Nanobody substitutions against an Actinophytocola oryzae transcriptional activator

The target was a transcriptional activator from Actinophytocola oryzae, possibly a single domain of it: MARGPAQALSLVDALAMDKRLTGHHRLHAVRAHLLEMSGDTEGALAEYRLAAGLTRSLPEQRYLHTRAAALATRTRHPSWPARPGQPG

The starting nanobody, numbered sequentially rather than by an antibody scheme, was: EVQLQASGGGLVQAGGSLRLSCAASRSISSFILMGWYRQAPGKQRELVASITSKGMTAYPDSVKGRFAISRDNAENTVYLQMNSLKPEDTAVYYCNTEDRSGREFWGQGTQVTVSS

The predicted pose of the binder on its target:
């Protein structure tokens, strides 16, 4: 499915209605990933921090905080505009 | 340097309401993320509300529908409206901000105590 991030976010919202997928922090982490892909780095940052605060798993907390920190570092480069979905 | 002053805590009966305020020493428009955390004795600190510079809000299920975060750029203040309070909400509440370089700033806590 070569669809854009906006359609993926709609799918995540529809999955949130499925009680088998109502893992609270995981939905926020998936949403953070999709917001990052769509170029909404502030939204992604907020969702990564929320997901990290909702899990009790130390490895998951570290991963989510690391993702948030990388996004914050990227947004503080004013000579480098944000490039959603930038490939290598 | 950023200073954050949290206030508005107190003792309240279950079912009651409180409004917390977090006044910032500089414009809150300079932050990408603002939030409220709480920590009860012997427990880990947990996020209870966040708001982005664009106004997007997020809450854990434990407080969703009962707590509301908002901001007032003219007053350089972030608010947490807490309704339908439960004894489980008893904690020290801290406000926190994050700037564009990823630096976090924390206010001093304000005690919220909910009696049954």
């Amino acid at each position: 499915m070569a669809r854009g991030p906006a359609q993926a976010l709609s799918l995540v919202d529809a999955l949130a209605m499925d009680k088998r997928l109502t893992g609270h922090h995981r939905l926020h982490a998936v949403r953070a990933h999709l917001l990052e892909m769509s170029g909404d780095t502030e939204g992604a940052l907020a969702e990564y921090r929320l997901a990290a605060g909702l899990t009790r798993s130390l490895p998951e907390q570290r991963y989510l905080h690391t993702r948030a920190a990388a996004l914050a570092t990227r947004t503080r480069h004013p000579s480098w505009p944000a490039r959603p979905g930038q490939p290598g | 340097e950023v200073q954050l002053q949290a206030s508005g805590g107190g003792l309240v009966q279950a079912g009651g309401s409180l409004r917390l305020s977090c006044a910032a020493s500089r414009s809150i428009s300079s932050f990408i993320l603002m939030g409220w955390y709480r920590q009860a004795p012997g427990k880990q600190r947990e996020l209870v509300a966040s708001i982005t510079s664009k106004g997007m809000t997020a809450y854990p299920d434990s407080v969703k529908g009962r707590f509301a975060i908002s901001r007032d750029n003219a007053e350089n203040t972030v608010y947490l409206q807490m309704n339908s309070l439960k004894p489980e909400d008893t904690a020290v509440y801290y406000c926190n901000t994050e700037d564009r370089s990823g630096r976090e700033f924390w206010g001093q806590g304000t005690q919220v105590t909910v009696s049954s």

All structures and effects described here were predicted by modelling, and none was checked by experiment.

The first mutant had arginine in place of Glu98, a CDR3 residue that lay against target Leu45 and formed a salt bridge with target Arg49. It ranked worse than the starting design, which remained the reference. No reliable pose emerged, probably because the substitution set one positive charge against another.

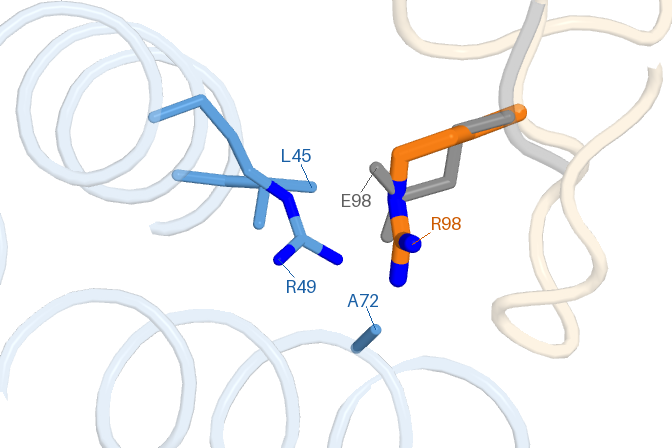
Arginine in place of Glu98 near target Leu45, Arg49 and Ala72, with the old side chain gray, the new one orange and target residues blue. Each close-up shows one of several predicted models, with close polar atoms joined by dashes; the description keeps to bonds found in a majority of the models.

Glycine in place of Ser53 removed a CDR2 residue's hydroxyl where the binder hydrogen-bonded to target Glu42. Predicted affinity was essentially unchanged, and the reference was kept. The pose shifted and glycine made no lasting contact, suggesting that the bond was dispensable or that the shift compensated.

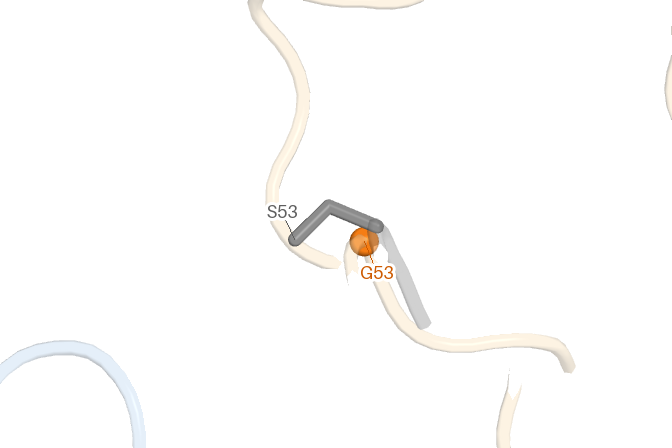
Glycine in place of binder Ser53.

Lysine in place of Ile32 (CDR1) came with leucine in place of Ala58 (CDR2). The isoleucine had rested on target Glu42 and Leu45, the alanine on target Leu50. The modelled interaction got weaker. No dependable pose was found, and either the added charge or the added bulk could have disturbed the packing.

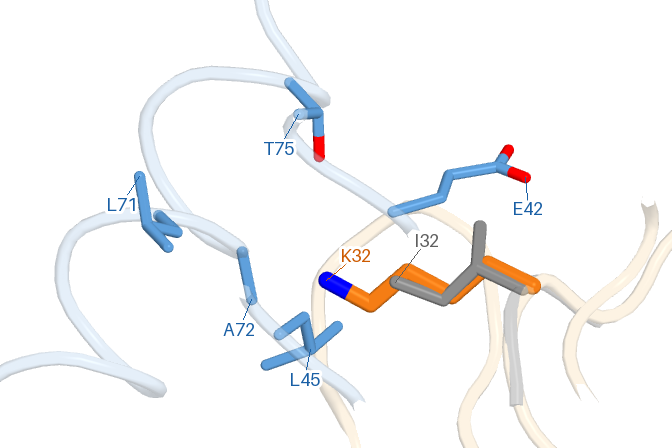
Lysine in place of Ile32, with target Glu42, Leu45 and Ala72.

The next mutant combined phenylalanine in place of Leu33, a CDR1 residue touching target Ala46 and Arg49, with threonine in place of Glu98, the salt-bridge partner of Arg49. Predicted affinity was higher, and this became the reference. Phe33 covered target Leu45 as well as Ala46 and Arg49, while Thr98 hydrogen-bonded to Arg49. In the framework, Gln44 gained hydrogen bonds to the backbone of target Gly53 and Thr55, and Leu47 reached Arg49, while Pro60 and Asp61 left target Leu54 and His24. The broad ring may have fitted the helical surface better, but neither substitution was tried alone.

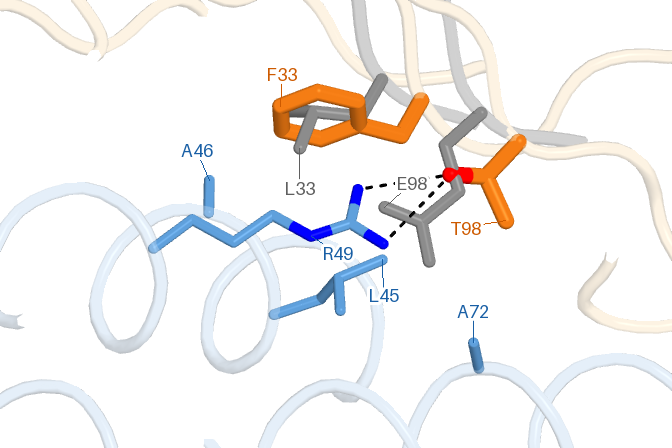
Phenylalanine in place of Leu33 and threonine in place of Glu98, with target Leu45, Ala46 and Arg49.

Tryptophan in place of Arg100 and arginine in place of Ser101 altered two CDR3 residues that made backbone hydrogen bonds with target Arg76. The mutant ranked far worse and could not be placed with confidence. A bulky ring or a positive charge directed at Arg76 may have dislodged the loop.

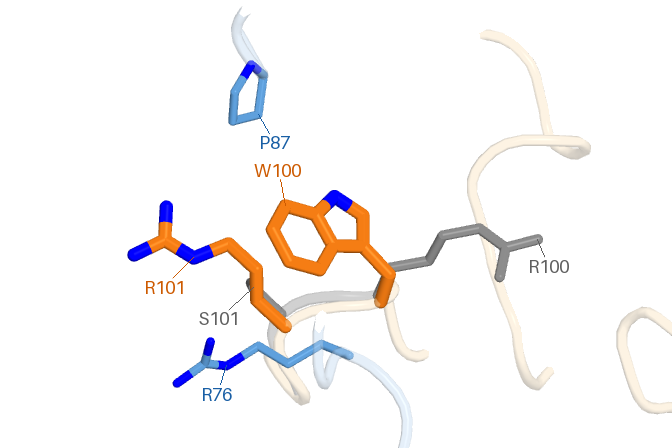
Tryptophan in place of Arg100 and arginine in place of Ser101, with target Arg76 and Pro87.

Alanine in place of Tyr59, a CDR2 residue that grazed target His28 and Leu50, was paired with tyrosine in place of Arg100, the backbone partner of target Arg76. The pair was predicted to diminish binding sharply, leaving no clear pose. Tyr59 may have supported the nanobody's fold, or position 100 may have lacked room for a ring.

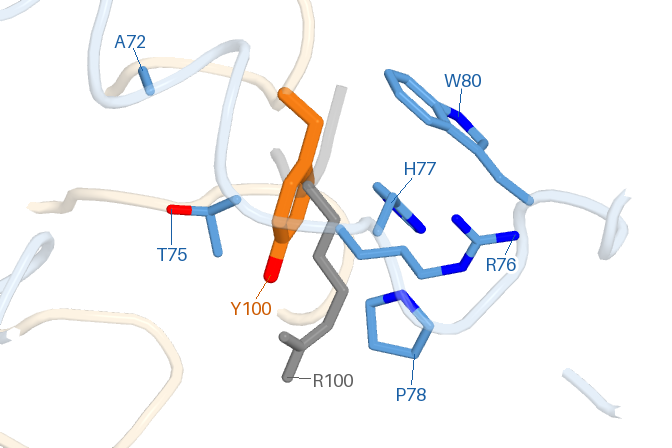
Tyrosine in place of Arg100, with target Thr75, Arg76 and His77.

Asparagine in place of Tyr59 was then combined with arginine in place of Asn96, a CDR3 residue that only brushed target Arg49. Predicted affinity was much lower, and the pose was uncertain. Repulsion from Arg49 was a plausible cause, as was the loss of the tyrosine ring.

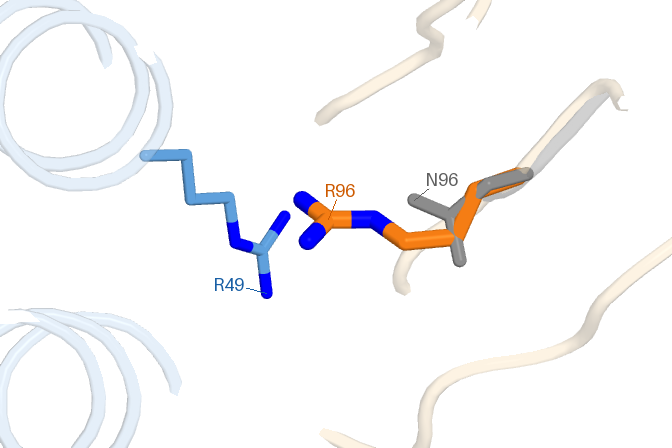
Arginine in place of Asn96, beside target Arg49.

Glutamine in place of Glu104 neutralized a CDR3 residue that formed a salt bridge with target Arg49. The modelled interaction got much weaker, with no settled pose. Because glutamine has nearly the shape of glutamate, the negative charge was probably what mattered.

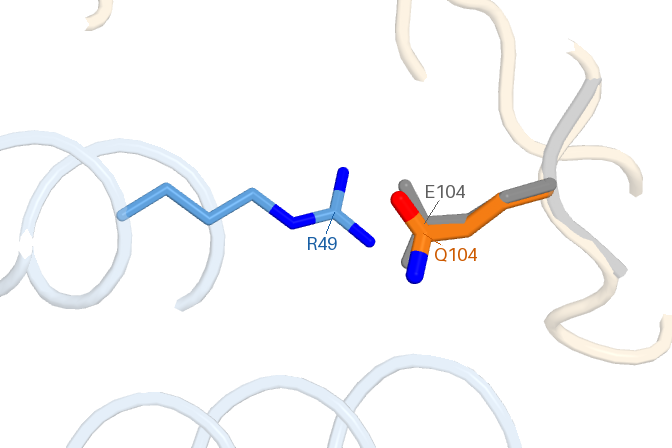
Glutamine in place of Glu104, beside target Arg49.

Another mutant carried arginine in place of Ile32, which sat against target Glu42, Leu45 and Thr75, and methionine in place of Gly102, which skimmed target Ala72 and Arg76 from CDR3. It ranked far worse and gave no trustworthy pose. Either long side chain could have crowded the interface.

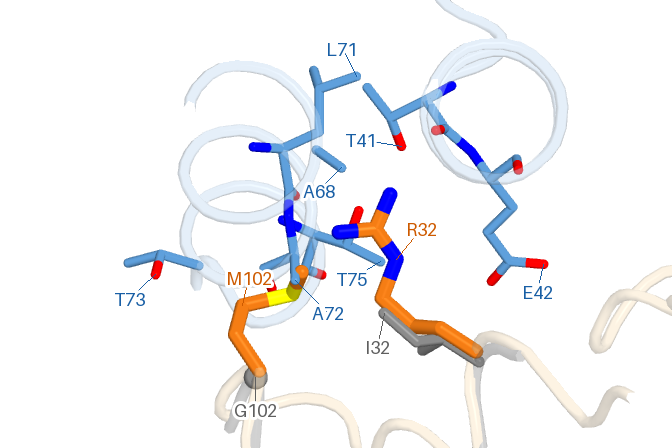
Arginine in place of Ile32 and methionine in place of Gly102, with target Glu42, Ala72 and Thr75.

Proline in place of Ile32 and serine in place of Phe33 changed the CDR1 pair that covered target Glu42, Leu45, Ala46, Arg49 and Thr75. This was expected to reduce affinity greatly, and the binding mode was unresolved. Serine offers little nonpolar surface, and proline may have distorted the loop.

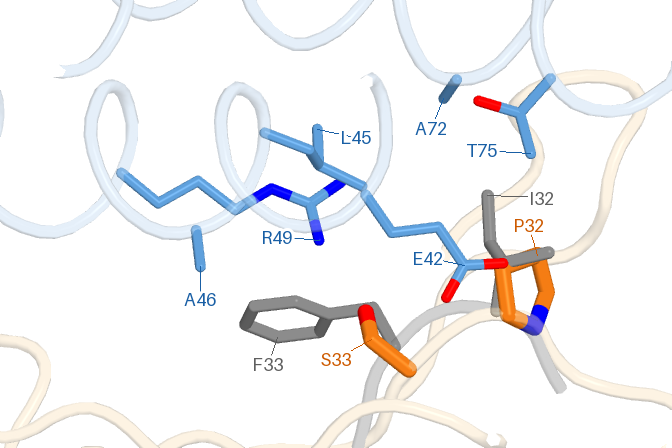
Proline in place of Ile32 and serine in place of Phe33, with target Glu42, Leu45 and Arg49.

Serine in place of Arg100 shortened the residue whose backbone paired with that of target Arg76. The substitution was predicted to boost binding and was carried into the reference. Ser100 only grazed target Thr75, so the contacts did not explain the gain. Removing a large, positive side chain near an arginine-rich stretch of the target may have helped.

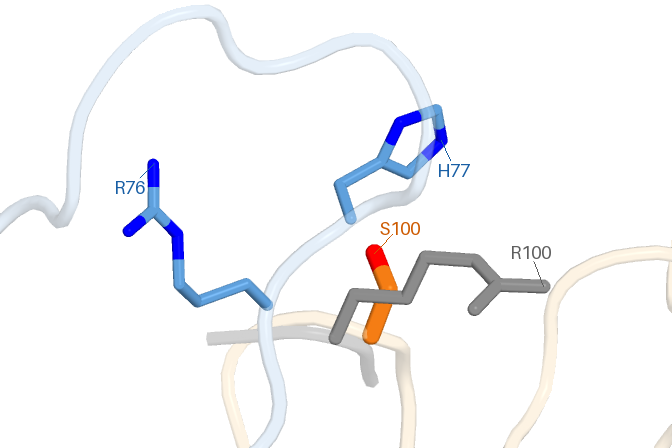
Serine in place of Arg100, with target Arg76 and His77.

Alanine in place of Phe33 removed the ring lying on target Leu45, Ala46 and Arg49, while arginine in place of Ser101 enlarged a residue now lightly touching target Ala72 and Thr73. Predicted affinity was far lower, with no convincing pose. Lost packing was a likely cause, although Arg101 could also have contributed.

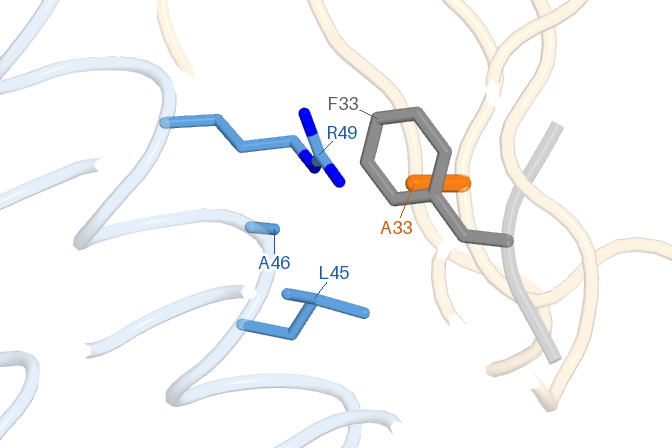
Alanine in place of Phe33, with target Leu45, Ala46 and Arg49.

Tyrosine in place of Met56, a CDR2 residue with no consistent target contact in the reference, came with alanine in place of Ser101. The mutant ranked better and became the reference. Tyr56 lay against target Leu35, Gly43 and Glu47 and hydrogen-bonded to Glu47, whereas Ala101 kept serine's faint contact with target Ala72 and Thr73. The contacts pointed to the tyrosine, though the two substitutions were not separated.

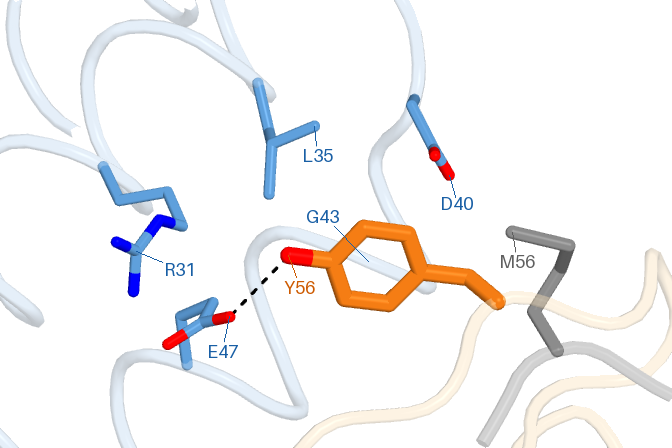
Tyrosine in place of Met56, with target Leu35, Gly43 and Glu47.

Glutamine in place of Thr98, which hydrogen-bonded to target Arg49, was joined by tyrosine in place of Gly102, whose backbone now bonded to that of target Ala72. The modelled interaction got far weaker, and no firm pose remained. Glutamine may have been too long, or the ring may have pushed the backbones apart.

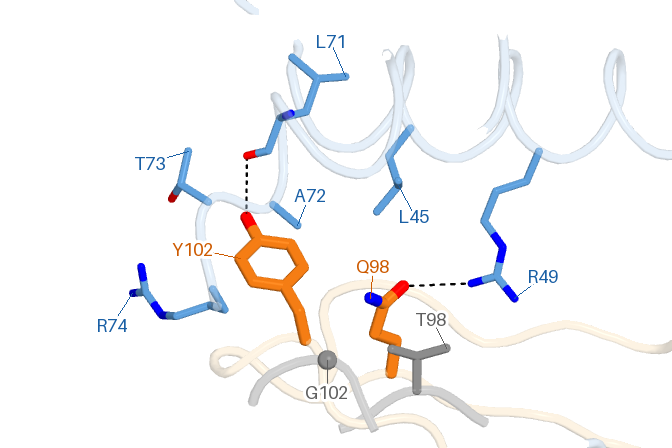
Glutamine in place of Thr98 and tyrosine in place of Gly102, with target Leu45, Arg49 and Ala72.

Proline in place of Ile32, which now contacted target Glu42, Leu45 and Ala72, was tried with valine in place of Ser50, a CDR2 residue just reaching target Ala46. The mutant ranked far worse and lacked a reliable pose. Proline may again have bent CDR1, though crowding by valine could not be excluded.

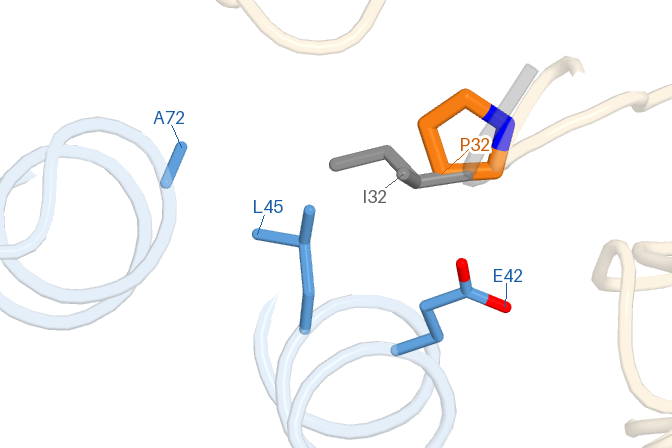
Proline in place of Ile32, with target Glu42, Leu45 and Ala72.

Leucine in place of Gly102 changed only the backbone partner of target Ala72. It was expected to reduce affinity severely, and the complex was poorly defined. This suggested that the loop needed glycine's small size or conformational freedom, consistent with the methionine and tyrosine mutants.

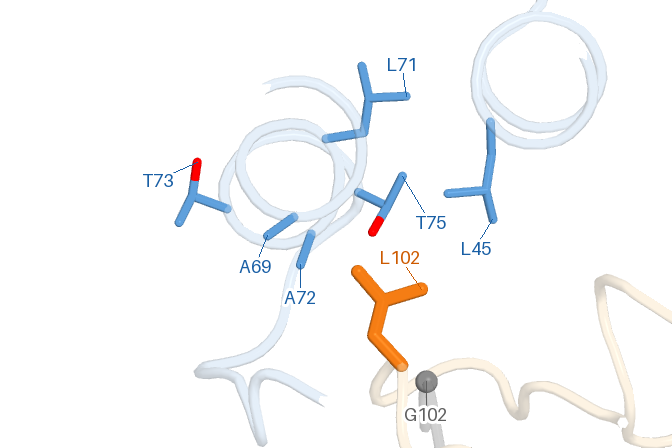
Leucine in place of Gly102, with target Leu45, Ala72 and Thr73.

Phenylalanine in place of Tyr56 removed the hydroxyl from the residue that hydrogen-bonded to target Glu47. Predicted affinity was lower, so tyrosine stayed. The ring still met target Leu35 and Gly43 but lost Glu47, implying that the hydroxyl contributed beyond the ring's packing.

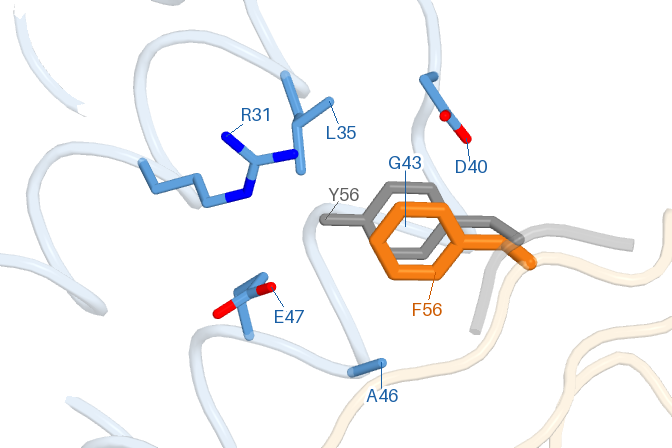
Phenylalanine in place of Tyr56, with target Leu35, Gly43 and Glu47.

The best design carried Phe33, Tyr56, Thr98, Ser100 and Ala101. It ranked far better than the start, and its interface was predicted with moderate confidence. Its sequence was: EVQLQASGGGLVQAGGSLRLSCAASRSISSFIFMGWYRQAPGKQRELVASITSKGYTAYPDSVKGRFAISRDNAENTVYLQMNSLKPEDTAVYYCNTTDSAGREFWGQGTQVTVSS

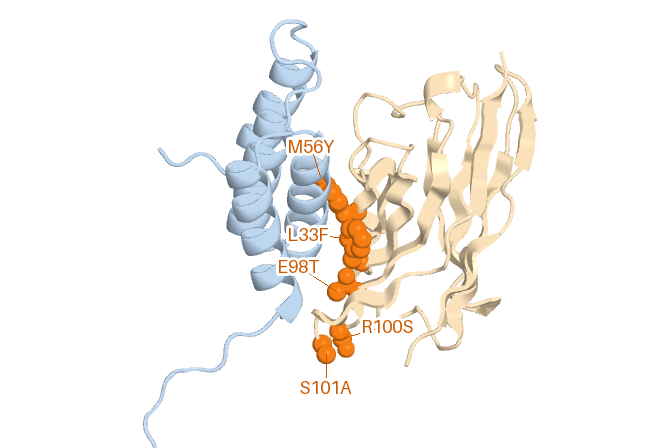
The final complex, with the target pale blue, the binder pale orange and side chains that differ from the start as orange spheres.

Overall, the predictions favored a binder that covered the target's helical face from Glu42 to Leu50. That meant nonpolar Ile32 and aromatic Phe33 over target Leu45, and a hydroxyl-bearing ring at binder position 56 to reach target Glu47. Target Arg49 was best met by a negative charge at binder position 104, alongside a hydrogen bond from Thr98. In CDR3, the predictions favored small residues at 100 and 101 and glycine at 102, against the backbone of target Ala72. Framework Gln44, Leu47 and Pro60 extended the interface but were never varied.

The clearest things to avoid were neutralizing Glu104, putting arginine at 98, adding bulk at 102 and removing the Tyr56 hydroxyl. Proline or a positive charge at 32, small residues at 33, loss of Tyr59, rings at 100 and arginine at 101 also ranked worse, although each was seen only alongside a second substitution.